Antibody Fv variants against the S1 motif domain of Bdellovibrio bacteriovorus polyribonucleotide nucleotidyltransferase

Target S1 motif domain: GKTYKGRIVKIAEFGAFVEILPNTQGLLHISEISNERVRAVSDVLKEGEIIDVKVLEVDRSGRVKLSRK

Starting Fv, numbered sequentially along each chain: VH: EVTLKESGPALVKPTQTLTLTCTFSGFSPSTSHTEDGWIRQPPGKALEWLANISIKGDKDYNPSLKNRLTISKDTSKNQVVLTMTNMDPVDTATYYCARGEEFLLIVWGQGTMVTVSS VL: DIQMTQSPSSLSASVGDRVTITCLASEDLWSYLAWYQQKPGKAPKLLIYAADKLQSGVPSRFSGSGSGTDYTLTISSLQPEDFATYYCQQELMWILTFGGGTKVEIK

Binding has not been measured; all structures and outcomes here are computed predictions.

1. The first mutant makes two substitutions, VL K53F and VL W94E, with the starting design as the template. VL K53 forms a salt bridge with target E57, and VL W94 rests against target I30 and R37. If this pair is tested, it should come out far behind the template, which is retained. The mutant cannot be placed reliably on the target, so its contacts are unknown. Losing either the charge pair or the aromatic surface could be responsible.

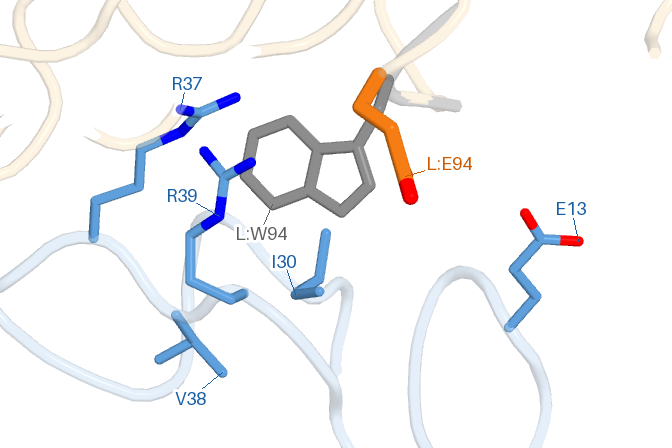
VL W94E is laid onto the starting pose, with the old side chain gray, the new one orange and target residues, including I30 and R37, blue. The close-ups each come from a single predicted structure, whose polar contacts are dashed; the text counts only contacts that most of the models share.

2. Consider VH S32G, which removes a CDR-H1 hydroxyl that hydrogen-bonds to the backbone of target N35. Predicted affinity is raised, and this mutant becomes the template. The glycine makes a main-chain hydrogen bond to the backbone of target R37, and several other contacts shift, with VH H33 now reaching target S31. Glycine probably lets the two loops meet backbone to backbone.

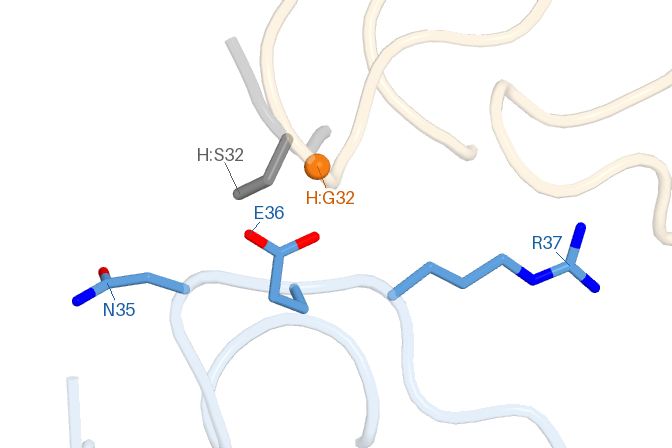
VH S32G is shown beside target N35, E36 and R37.

3. VH G32R puts a long, positive side chain on the residue bonded to the target R37 backbone. Should it be made, recognition of the target is expected to deteriorate, so glycine stays. The arginine lies against target N35, but the main-chain bond disappears and VH H33 loses its hold on target S31 and S34. A side chain here appears to disturb the fit between the loops.

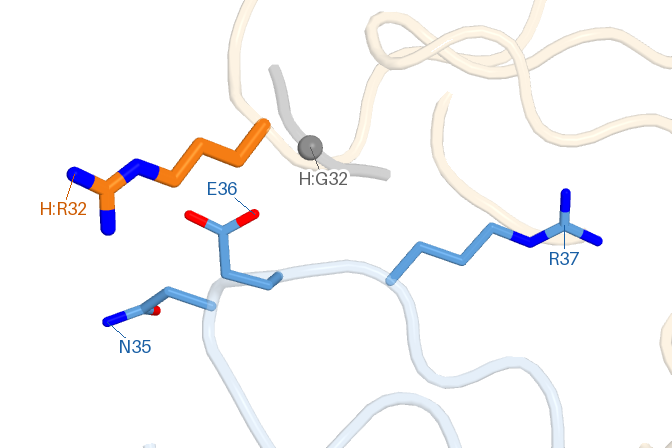
VH G32R is shown with target N35, E36 and R37.

4. Binding is evaluated for VL W30M in CDR-L1, where tryptophan covers target strand residues F17, L27 and R63. The substitution hurts predicted binding and is dropped. Methionine keeps target F17 and L27 and reaches F14, but neither it nor VL D28 lies closely against target R63. A flexible chain probably covers this patch less well than a broad ring.

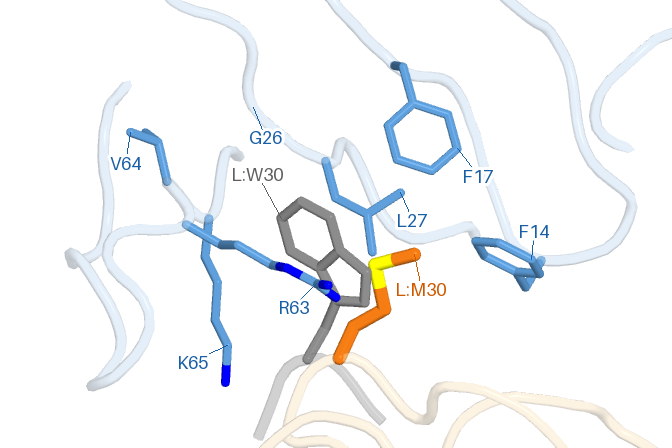
VL W30M is shown among target F14, F17, L27 and R63.

5. VH G32Y replaces the glycine bonded to the target R37 backbone with an aromatic residue. If tested, it should fall behind the template, which is kept. Tyrosine touches and hydrogen-bonds to target N35 and K69, yet the main-chain bond is lost, as are the contacts of VH H33 with target S31, S34 and N35. As with arginine, new side-chain contacts seem not to repay the disruption.

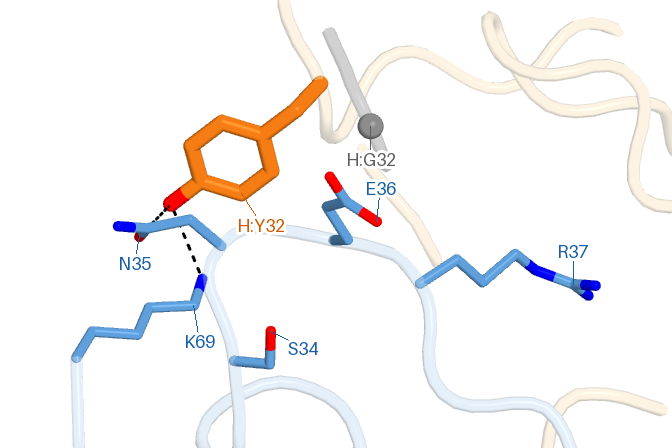
VH G32Y is shown near target N35, R37 and K69.

6. Consider VL W94Y in CDR-L3, where the template's tryptophan leans on target R37. Modelled affinity rises, and the substitution is carried forward. Tyrosine contacts both I30 and R37 of the target and hydrogen-bonds to the backbone of target V38. The likely advantage is a ring that preserves packing while its hydroxyl finds a polar partner.

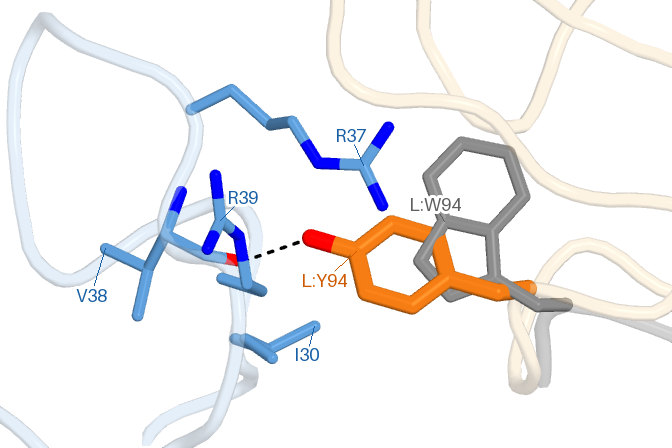
VL W94Y is shown with target I30, R37 and V38.

7. VH S54R lengthens a CDR-H2 residue that only grazes target R37. Should this substitution be made, recognition is predicted to deteriorate sharply, and serine is retained. The new arginine presses against target R37, which loses its salt bridge to VH E35. Crowding and repulsion between the two positive charges probably upset the acidic site that holds this target residue.

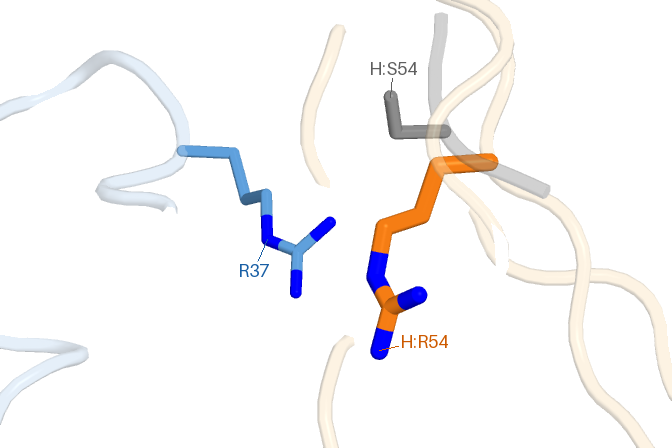
VH S54R is shown next to target R37.

8. Binding is evaluated for VH E35D together with VH D60S, at two positions that form salt bridges with target R37. The pair hurts computed binding and is set aside. The shorter VH D35 keeps its bridge, whereas VH S60 makes no lasting contact, and VL Y94 loses touch with target I30. The missing charge at VH 60 is a plausible cause, although the two effects are not separated.

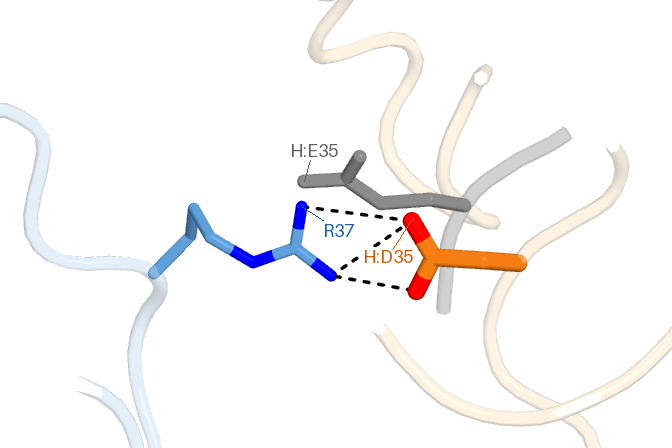
VH E35D is shown with target R37.

9. The next mutant combines VH H33K and VL A51D. VH H33 touches target S31 and N35 and hydrogen-bonds to the S34 backbone, while VL A51 has no stable target contact. If tested, the mutant should come out ahead of the template, and both substitutions are carried forward. The lysine bonds to the backbones of target S31 and S34 and lies along N35 and E36, despite the nearby positive charge of target K69. VL D51 also lacks a stable contact. The lysine's reach to the target backbone may explain the gain, but neither substitution is tested alone.

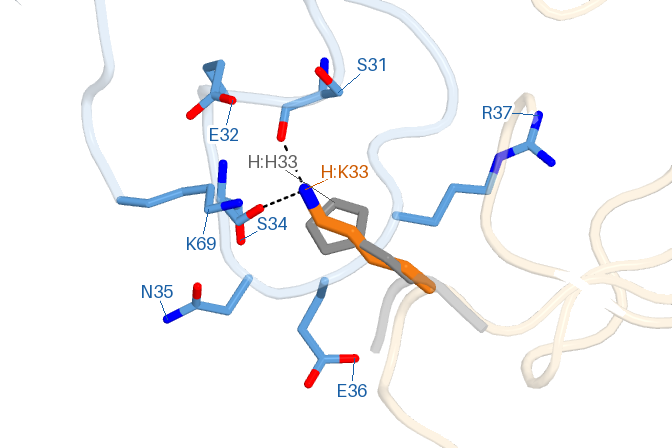
VH H33K is shown among target S31, S34, N35, E36 and K69.

10. Consider VH D58W, which replaces a CDR-H2 aspartate that forms salt bridges with target R37 and R39. Predicted affinity is neither clearly raised nor lowered, so the template stands. Tryptophan spreads across target R37, V38 and R39, while VL Y94 loses its bond to V38 and VH F103 leaves target I30. Added packing seems roughly to offset the lost interactions.

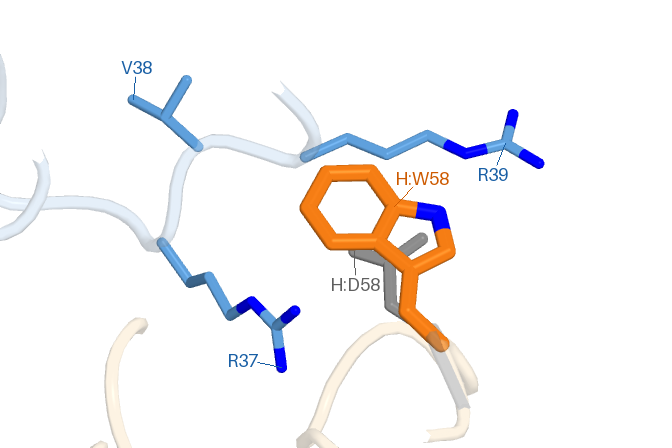
VH D58W is shown beside target R37, V38 and R39.

11. VL W30Q makes a polar residue of the tryptophan that covers target F17, L27 and R63 and has a backbone hydrogen bond to K65. Should it be made, recognition is expected to decline, and tryptophan stays. Glutamine retains only target L27, and VL Y32 loses contact with target K65. An amide is probably a poor match for this largely nonpolar surface.

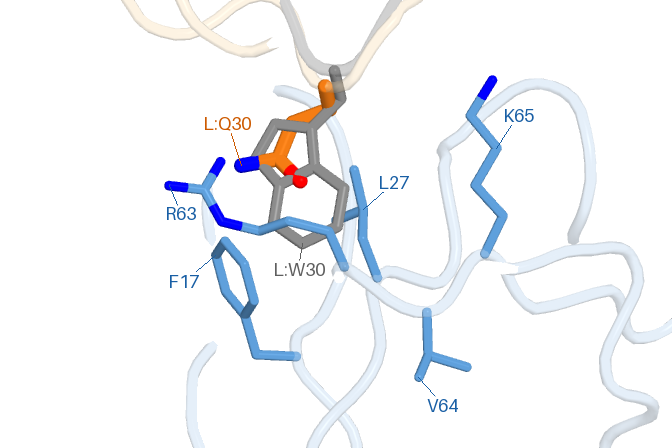
VL W30Q is shown with target F17, L27, R63 and K65.

12. Binding is evaluated for VH D58S with VL D28N. VH D58 pairs with target R37 and R39, and VL D28 with target R63. Together the substitutions greatly hurt predicted binding, and neither is kept. Both neutral side chains merely brush their former partners. Losing salt bridges at two sites, without the packing that tryptophan supplies at VH 58, is the likely cause, though each substitution's share is unknown.

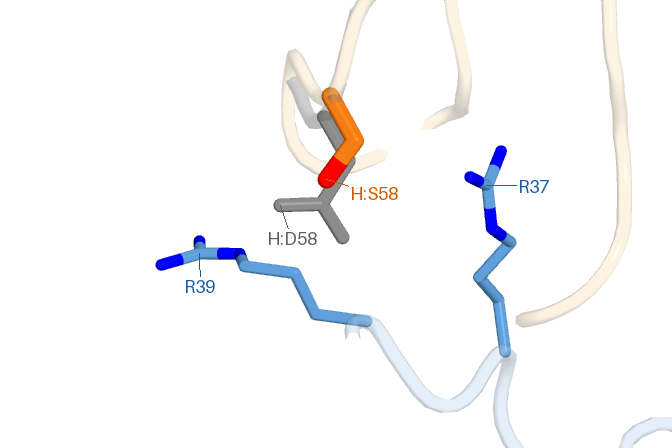
VH D58S is shown near target R37 and R39.

13. VH K33R keeps the charge of the lysine that bonds to the target S31 and S34 backbones and touches N35 and E36. If tested, it should trail the template, so lysine remains. Arginine keeps the target S31 and N35 contacts and is still near K69, but loses S34 and E36. Its broad, flat tip apparently fits less well than lysine's compact amine.

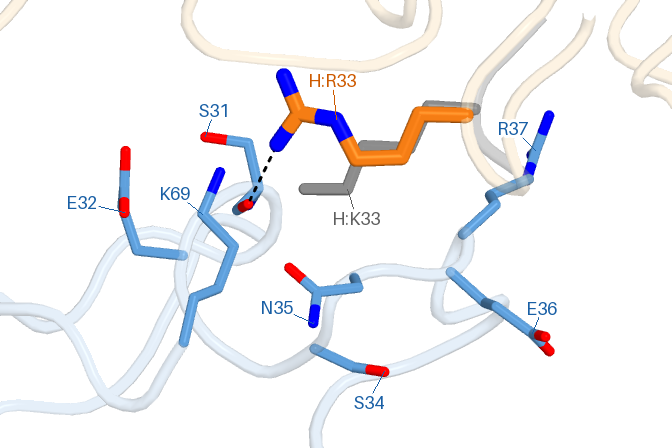
VH K33R is shown among target S31, S34, N35, E36 and K69.

14. Consider VL W30V, a small, branched replacement for the residue that engages target F17, L27, R63 and K65. Computed affinity is greatly lowered, and the template is unchanged. Valine reaches only target L27, and new CDR-L3 contacts with target E13 and H29 do not compensate. Taken with methionine and glutamine, this suggests that the site needs reach and surface area as well as hydrophobicity.

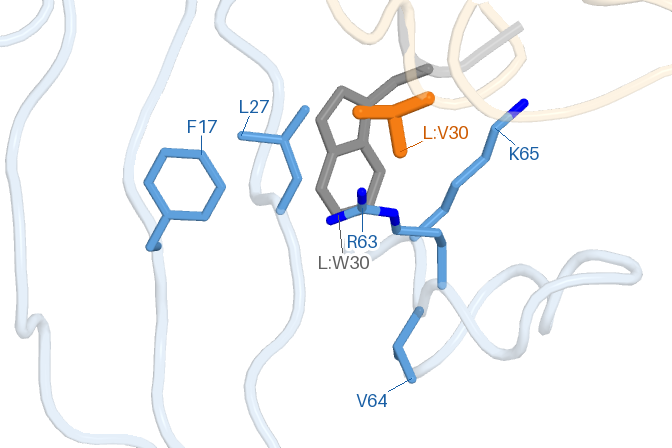
VL W30V is shown with target F17, L27, R63 and K65.

15. VH D60Y puts a ring in place of an aspartate that forms a salt bridge with target R37. Should it be made, recognition is predicted to deteriorate severely, so aspartate is kept. Tyrosine touches and hydrogen-bonds to target R37, which gains a salt bridge to VH E102. However, VH D58, VH F103 and VL Y94 lose packing against target R37, S31 and I30, respectively. The ring probably displaces its neighbours as well as removing a well-placed charge.

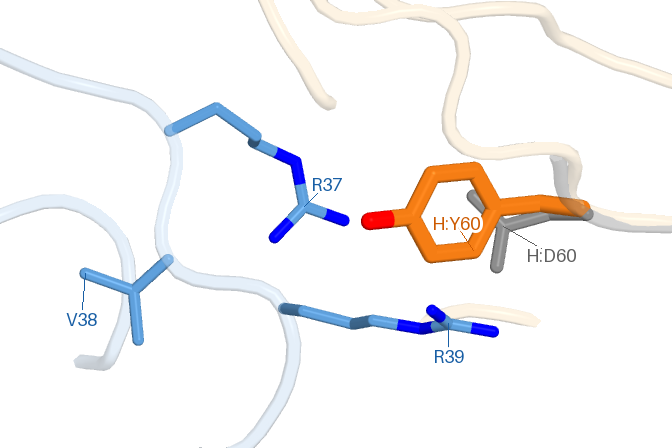
VH D60Y is shown beside target R37, V38 and R39.

16. Binding is evaluated for VL Y32A, which removes a CDR-L1 ring lying against target H29 and K65. The substitution badly hurts modelled binding and is not adopted. Alanine makes no persistent target contact, presumably because a methyl group cannot span the gap to these strand residues.

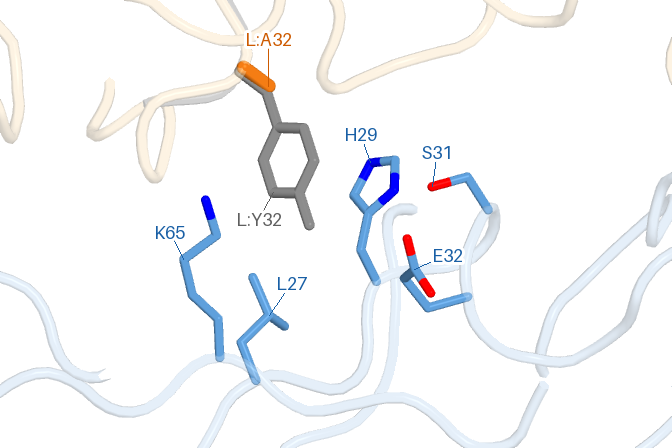
VL Y32A is shown near target H29 and K65.

The best design overall is mutant 9, which carries VH S32G, VH H33K, VL A51D and VL W94Y. It is predicted to bind far better than the starting design, and its interface is modelled with confidence.

Final Fv: VH: EVTLKESGPALVKPTQTLTLTCTFSGFSPSTGKTEDGWIRQPPGKALEWLANISIKGDKDYNPSLKNRLTISKDTSKNQVVLTMTNMDPVDTATYYCARGEEFLLIVWGQGTMVTVSS VL: DIQMTQSPSSLSASVGDRVTITCLASEDLWSYLAWYQQKPGKAPKLLIYADDKLQSGVPSRFSGSGSGTDYTLTISSLQPEDFATYYCQQELMYILTFGGGTKVEIK

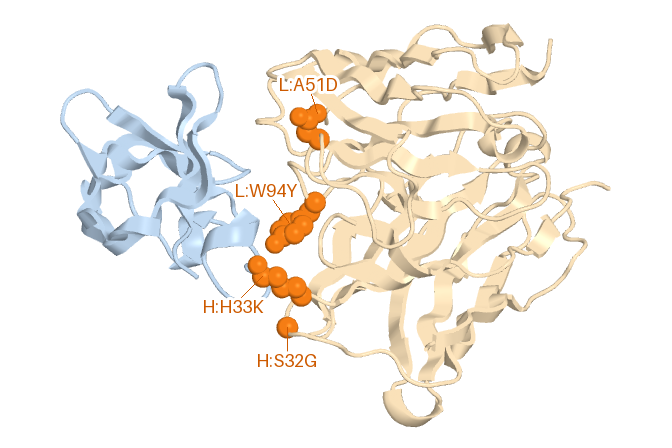
The whole final complex is shown with the target pale blue, the binder pale orange and the side chains that differ from the start as orange spheres.

The predictions favor a binder that surrounds target R37 with the acidic side chains of VH E35, D58 and D60, although tryptophan does about as well at VH 58. Along the same stretch of the target they favor hydrogen bonds to the backbone, made by glycine at VH 32, lysine at VH 33 and tyrosine at VL 94. On the target's strands they favor large aromatic residues, with VL W30 over target F17, L27 and R63, and VL Y32 against target H29 and K65. Salt bridges from VL D28 to target R63 and from VH K56 to target E36 complete the modelled interface, together with packing by VH E102, VH F103, VL L92 and VL M93, though none of these is tested alone.

The predictions disfavor a bulky side chain at VH 32, arginine at VH 33 or beside target R37 at VH 54, and tyrosine at VH 60. They also disfavor shrinking the aromatic residues of CDR-L1, or trading both VH D58 and VL D28 for small neutral residues.